The target is the RNA 2',3'-cyclic phosphodiesterase from Natronomonas.

Target sequence: MRLFVSVDLGGLGKEIDRLQAPLAELSGLRLTDSADAHVTMKFLGDGDHDLDALSDAIDAAIDEADVGAFEATFDRVGAFPSTAYIRVVWLGVGRGAEPLTALHRRLEAETTALGYDAESHEFTPHVTLARMEHAAAKADVQAFLREDPPEVGPVHIDELRLKESTLTGDGPTYRTVARFGL

Starting minibinder: KQLFLKLPSSPEELADFIMEFMFEHRDQFQDVEEQAEENDEYTFFFFKFLKKVVKAIRKGEFNEEFIKKLIKEVPPGKRKIFLKFALTFYKLFQ

Backbone model:
């Protein structure tokens, strides 16, 4: 099972579609399915997982973060790893970034205690809009990145999910394995 | 050898070259692309690793036999994938 912890954003599909529209015409970009919009909180990887231990770790992370339910907005765009080497084009969190970061830090601590890989890159809460397969449209993507989008949201965030991703010829598909209330 | 001389010198041009190279040979780099899904940490470290590989190749310091030995010894995970990529990348430039 290829697992990750997620905040799902199921109500934002049309707003995400609107933001993706300028990217849809560009060569070498694979757009994410806006119906599957989410924030990845911790990648756990492919393998055999102790789901009971993972569930306990996620519960402990939520309890220790003590953030409760909160509202989030999305008000910026960016790229990973950089604007010079674009692999991922993303929509960034504005309001709500602090509780998301607190949840990520506790998830990191609890899951690394179970033997999962530590992440060394700074956590930037975001929604993936597209993945760039080749550089033909790089200049156009850079132009897209220079302008902040209209604010998306607010959305009410009251749960984390443990999700499975399955890689297909038509992109990833997702299945919710468990839900965790904030 | 003669492909080695085609590597661009600027970091920005090198990034473009690597992306086009990976796309042209995507049947050989499928494992690398799949590891990036949902895994931003992988994306950041892969680029850092690529810069090191290119630097070693330019200096004539890429040791193919040493990398082959490391691939056999390293347990499954992202390090083994990176080493396999480095070897494939080097061989395609020969």
């Amino acid at each position: 099972m290829r697992l990750f912890v997620s905040v799902d954003l199921g109500g934002l599909g049309k707003e995400i579609d609107r933001l993706q529209a300028p990217l849809a015409e560009l060569s070498g970009l694979r757009l994410t399915d806006s119906a599957d919009a989410h924030v990845t909180m911790k990648f756990l990887g492919d393998g055999d997982h102790d789901l009971d231990a993972l569930s306990d770790a996620i519960d402990a992370a939520i309890d220790e973060a003590d953030v409760g339910a909160f509202e989030a907005t999305f008000d910026r765009v960016g790229a990973f790893p950089s604007t010079a080497y674009i692999r991922v084009v993303w929509l960034g969190v504005g309001r709500g970034a602090e509780p998301l970061t607190a949840l990520h830090r506790r998830l990191e601590a609890e899951t690394t205690a179970l033997g999962y890989d530590a992440e060394s890159h700074e956590f930037t809460p975001h929604v993936t809009l597209a993945r760039m397969e080749h550089a033909a449209a790089k200049a156009d993507v850079q132009a897209f990145l220079r302008e902040d989008p209209p604010e998306v949201g607010p959305v009410h965030i009251d749960e984390l999910r443990l999700k499975e991703s399955t890689l297909t010829g038509d992109g990833p598909t997702y299945r919710t394995v468990a839900r965790f209330g904030l | 050898k003669q492909l080695f001389l085609k590597l661009p010198s600027s970091p920005e041009e090198l990034a473009d070259f690597i992306m086009e190279f990976m796309f042209e040979h995507r049947d050989q780099f499928q494992d690398v692309e799949e590891q990036a899904e949902e895994n931003d940490e992988y994306t950041f470290f892969f680029f850092k690793f690529l810069k090191k590989v290119v630097k070693a190749i330019r200096k004539g310091e890429f040791n193919e036999e040493f990398i082959k030995k490391l691939i056999k010894e390293v347990p499954p995970g992202k390090r083994k994938i990176f080493l396999k990529f480095a070897l494939t990348f080097y061989k395609l430039f020969q």

All structures and binding effects described here came from computation, not from measurement.

## Valine at 38

According to the prediction, E38V bound worse than the starting design, which served as the first reference. The binder's Glu38, in the loop between its second and third helices, hydrogen-bonded to the target's His38, Thr40 and Tyr174 and lay against Phe4, Phe43 and Tyr174. Valine's short, nonpolar side chain could make none of those bonds and touched only Arg2 and Phe43.

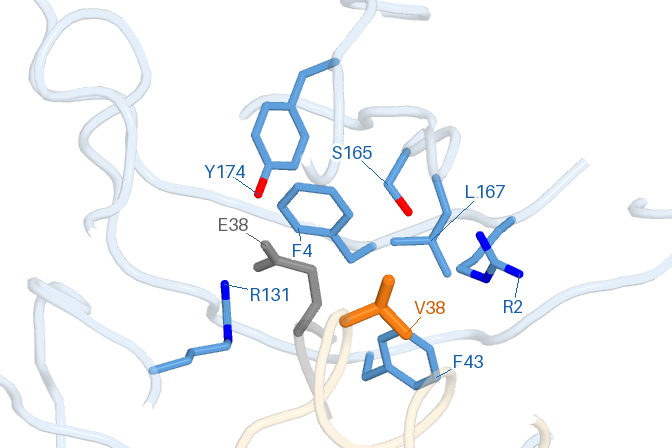
E38V near target Arg2, Phe4, Phe43 and Tyr174, with the old side chain gray, the new one orange and target residues blue. Throughout, dashed lines are the polar contacts of just the one model drawn; only those that persist from model to model count as bonds in the text.

## Tyrosine at 38

Predicted affinity went down with E38Y. The ring rested against the target's Arg2, Phe43, Ser165, Leu167 and Pro172, but its hydroxyl replaced none of glutamate's hydrogen bonds. Broad contact was apparently no substitute for that polar fit.

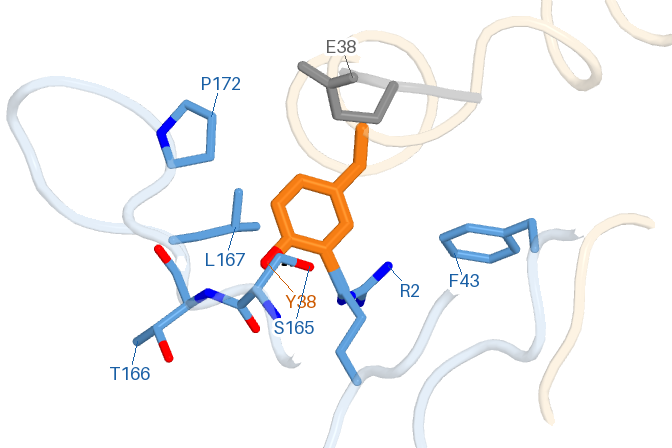
E38Y near target Arg2, Phe43, Leu167 and Pro172, with the old binder laid onto the new pose.

## Glycine at 50

The computed effect of L50G on binding was strongly detrimental. Leu50, in the binder's third helix, had only grazed the target's Tyr85, so lost contact hardly explained the drop. Glycine is flexible and has no side chain to pack, and it may have destabilized the helix.

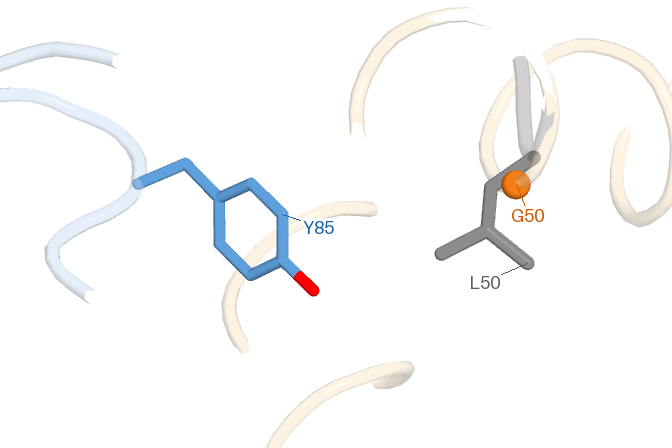
L50G beside target Tyr85.

## Edits at 19, 20 and 41

M19I+E20N+E41D was predicted to bind better than the reference, and took its place. In the binder's second helix, Ile19 kept methionine's contacts with the target's Tyr85, Arg87, His134 and Ala135, though not Met132. Asn20 hydrogen-bonded to the backbone of target Ala135, which Glu20 had merely brushed.

In the third helix, Asp41 preserved glutamate's hydrogen bonds to target Ser120 and the backbone of Ser120 and His121, and added one to the His121 side chain. The shorter polar residues may have fitted these target loops more closely, but no single edit could be credited.

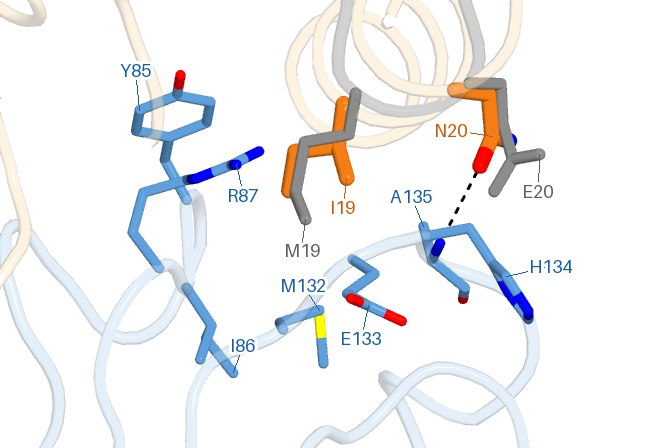
M19I and E20N near target Tyr85, Arg87, His134 and Ala135.

## Asparagine at 16

Modelled affinity rose with D16N, and this candidate became the reference. Swapping an acid for an amide in the second helix kept the contact with the target's Ala135 but gave up a salt bridge to Lys138. The binder's Glu12 also lost its backbone hydrogen bond with that lysine. These losses did not explain the improvement.

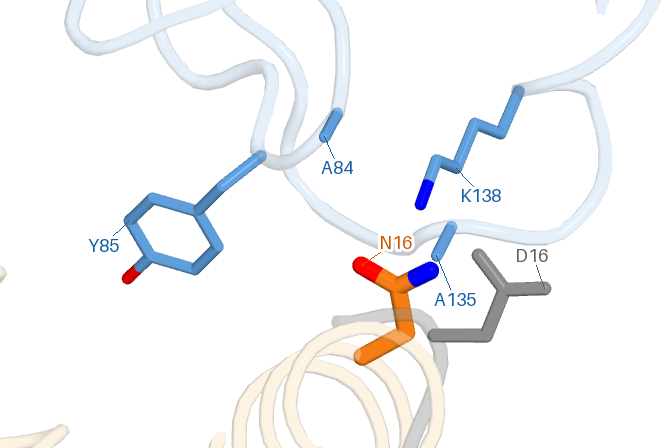
D16N near target Ala135 and Lys138.

## Leucine at 20

N20L had a large, unfavorable effect on predicted binding. Leucine could not reproduce asparagine's hydrogen bond to the backbone of target Ala135 and found no lasting contact of its own. This suggested that the bond was valuable, since a new salt bridge from binder Glu12 to target Lys138 did not rescue the candidate.

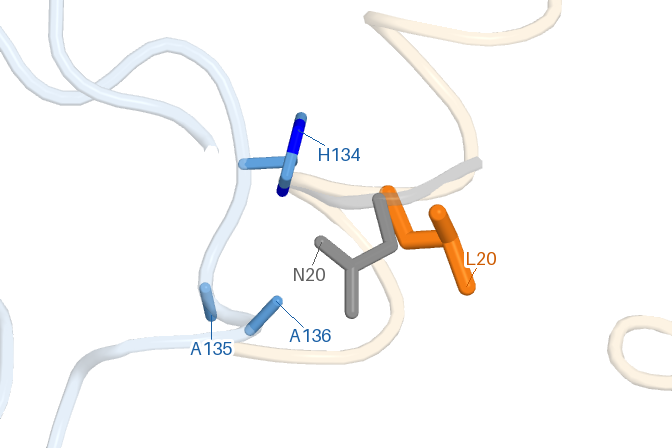
N20L near target His134, Ala135 and Ala136.

## Leucine at 38

The prediction had E38L binding worse than the reference. Leucine lay against the target's Arg2, Leu167 and Pro172, abandoning glutamate's hydrogen bonds. Next door, the binder's Glu37 lost its salt bridge to target Arg131, so the disturbance seemed to spread along the loop.

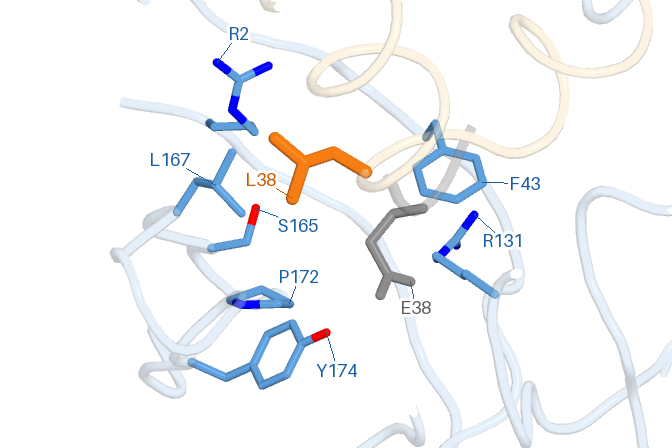
E38L near target Arg2, Leu167, Pro172 and Tyr174.

## Valine at 46

Predicted affinity fell sharply with F46V. The binder's Phe46 had made only a glancing contact with the target's Tyr85, and valine made no persistent one. Leu50, a helical turn away, also came off Tyr85. The large ring may have supported the packing of the third helix, a job that suits small, β-branched valine poorly.

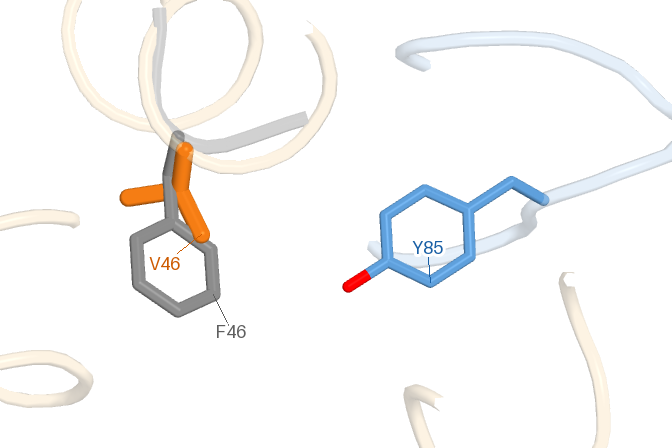
F46V beside target Tyr85.

## Histidine at 41

The modelled effect of D41H was severely detrimental. Histidine leaned on the target's Phe80 and Glu119 but lost aspartate's hydrogen bonds to Ser120 and His121. Glutamate had also made such bonds, suggesting that this target loop preferred a carboxylate to a bulky ring.

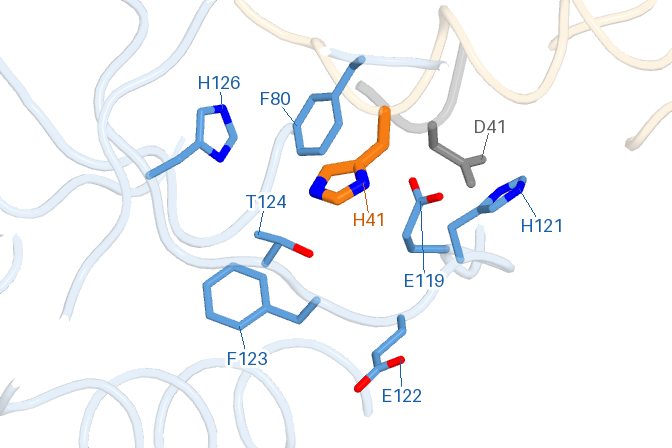
D41H near target Phe80, Glu119 and His121.

## Tryptophan at 38

According to the prediction, E38W bound far worse than the reference. No reliable bound arrangement emerged, so its contacts could not be read. The largest side chain was plausibly a poor match for a site where slender glutamate had made specific hydrogen bonds.

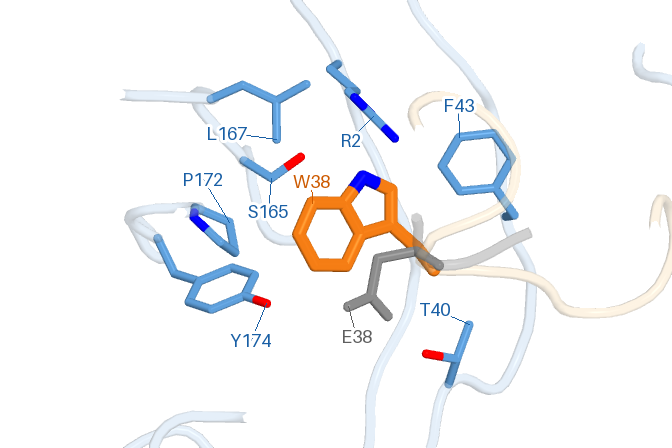
E38W near target Thr40, Phe43 and Tyr174.

## Aspartate at 37

Computed affinity dropped steeply with E37D. The binder's Glu37, in the loop, formed salt bridges with the target's Arg30 and Arg131 and packed against Arg131, Leu167 and Pro172. Aspartate kept the Arg131 bridge, the Leu167 contact and a backbone hydrogen bond with Arg2, but lost Arg30 and the remaining packing. With the charge unchanged, the likely problem was reach.

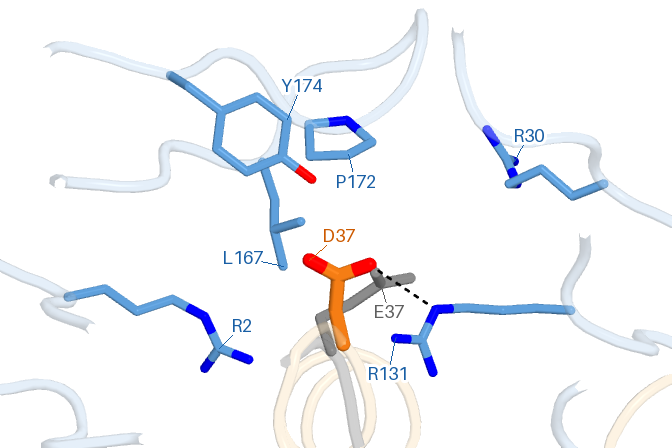
E37D near target Arg2, Arg30, Arg131 and Pro172.

## Edits at 16, 35 and 45

N16M+Q35F+F45I was strongly unfavorable for predicted binding. In the reference, binder Asn16 touched target Ala135, Gln35 skimmed Arg2, and Phe45 rested on Ser120. The candidate replaced polar amides with hydrophobic groups in the second helix and removed a ring from the third. It could not be placed on the target with confidence, and the responsible edit remained unknown.

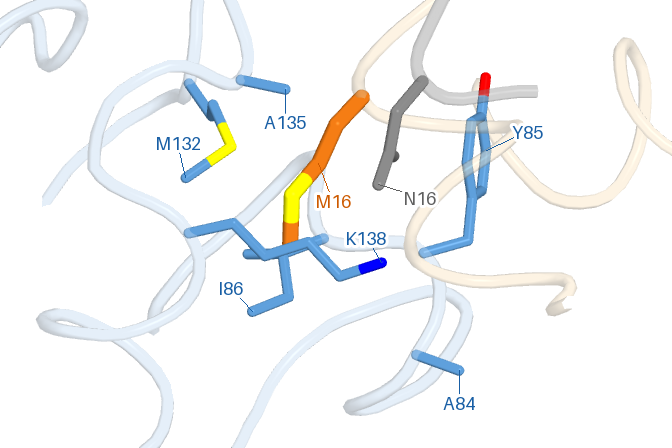
N16M near target Ala135 and Lys138, with the variant laid onto the earlier design's pose.

## Edits at 34, 37 and 44

E34I+E37M+F44M was expected to bind much worse than the reference. Binder Ile34 still touched target Leu167, and Met44 retained phenylalanine's contacts with Phe80, Pro81 and His121. Met37 preserved glutamate's packing but, being uncharged, lost the salt bridges to target Arg30 and Arg131. That loss was a plausible cause, though the edits were not tested separately.

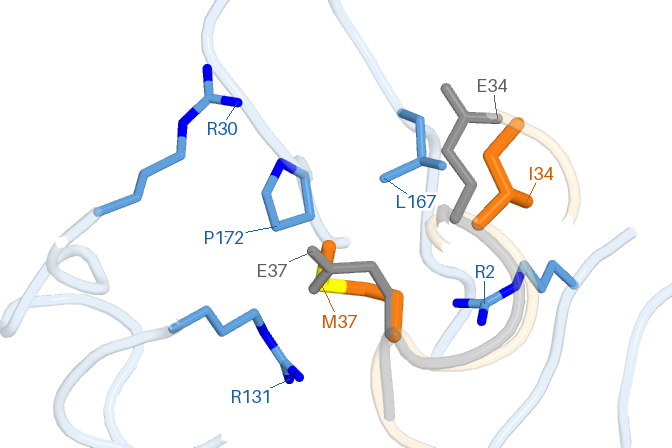
E37M and E34I near target Arg2, Arg30, Arg131 and Leu167.

## Tryptophan at 33

Predicted affinity declined greatly with E33W. In the binder's second helix, Glu33's salt bridge to the target's Arg87 gave way to ring packing against the same residue. Binder Ile19 also left target Tyr85, and binder Ala36 lost its backbone hydrogen bond to target Arg131. The bulky indole may have unsettled the surrounding interface.

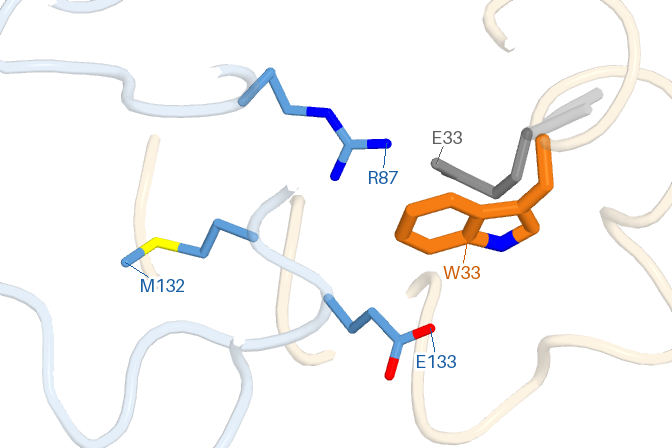
E33W near target Arg87, Met132 and Glu133.

## Tyrosine at 33

The computed effect of E33Y was favorable, making it the new reference. Tyrosine also gave up the salt bridge and made only faint contact with the target's Arg87 and Glu133, so losing that bridge was unlikely to be the whole of tryptophan's problem.

Farther away, binder Glu12 gained contact with target Ala84, plus a salt bridge and a backbone hydrogen bond with Lys138, while binder Asp41 lost some contact with target His121. These mixed changes offered no clear explanation for the gain.

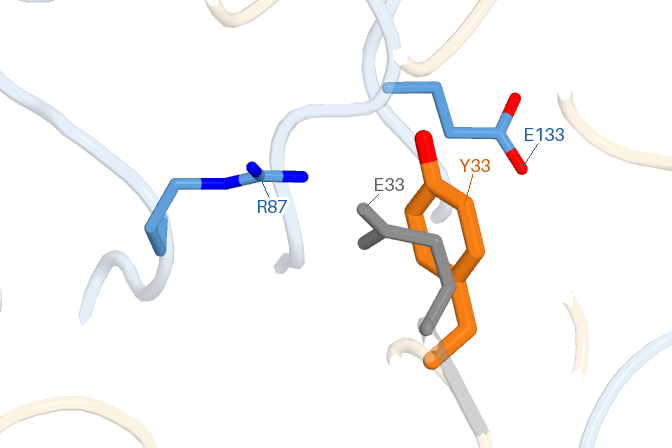
E33Y near target Arg87 and Glu133.

## Aspartate at 37 alongside Tyr33

Applied to the new reference, E37D was again predicted to bind far worse. Aspartate formed salt bridges with the target's Arg2 and Arg131 this time, but still missed Arg30 and lost the packing on Arg131 and Pro172. Pairing with a different arginine apparently could not make up for the shorter side chain.

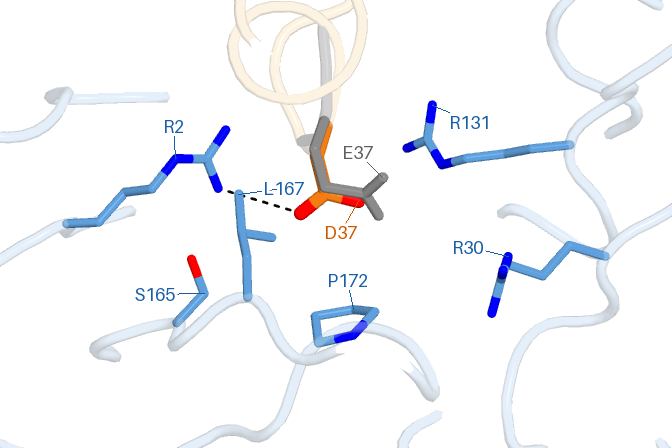
E37D near target Arg2, Arg30, Arg131 and Pro172.

## Edits at 11, 38 and 39

Modelled affinity went down substantially with P11E+E38Q+N39D. Binder position 11 had no stable target contact before or after, and Asp39 touched target Phe43 just as asparagine had. Gln38, close to glutamate in shape but neutral, traded the hydrogen bonds to target His38, Thr40 and Tyr174 for one to Ser165. This fitted a preference for the carboxylate, although the other edits could have contributed.

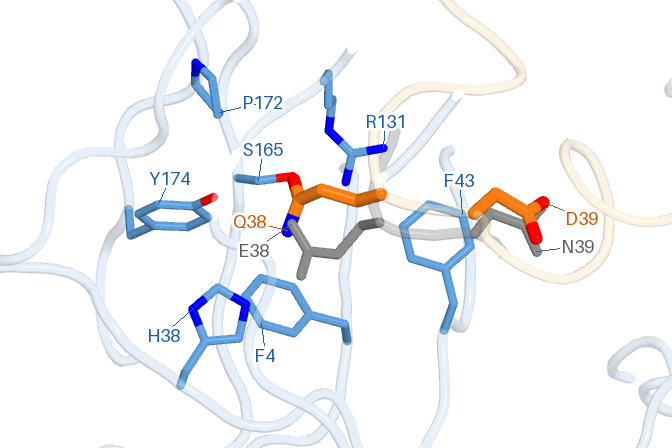
E38Q and N39D near target His38, Phe43, Ser165 and Tyr174.

## What this target wants

The best design carried D16N+M19I+E20N+E33Y+E41D. It had a confidently modelled interface and was predicted to bind far better than the starting design.

Final sequence: KQLFLKLPSSPEELANFIINFMFEHRDQFQDVYEQAEENDDYTFFFFKFLKKVVKAIRKGEFNEEFIKKLIKEVPPGKRKIFLKFALTFYKLFQ

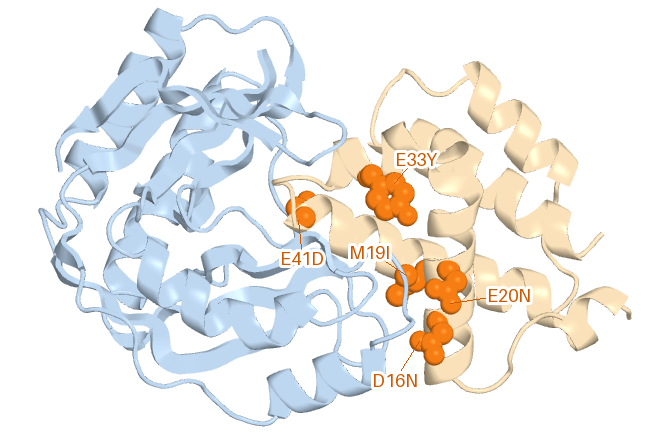
The final complex, with the target pale blue, the binder pale orange and side chains that differ from the start as orange spheres.

The predictions favored an acidic binder loop with the right reach. Glu37 paired with the target's Arg30 and Arg131, while Glu38 hydrogen-bonded to His38, Thr40 and Tyr174. Just beyond the loop, a carboxylate at 41 suited the target's Ser120 and His121, and the unedited Asp40 hydrogen-bonded to His126.

In the second helix, they favored asparagine at 20 for the backbone of target Ala135, and asparagine over aspartate at 16, where it hydrogen-bonded to target Lys138 in the final model. Tyrosine was preferred at 33, for unclear reasons.

Hydrophobic contact came from binder Ala15, Ile19, Phe47 and Leu50 around target Tyr85, Phe23 against Glu133 and His134, and Phe44 against Phe80 and Pro81. Large side chains were favored at 46 and 50, probably in part to support the binder itself.

The predictions argued against shortening Glu37, placing hydrophobic or aromatic residues at 38, shrinking Phe46 or Leu50, and using leucine at 20, tryptophan at 33 or histidine at 41. Where a polar side chain already met matching partners on the target, replacing it with nonpolar contact was generally predicted to weaken binding.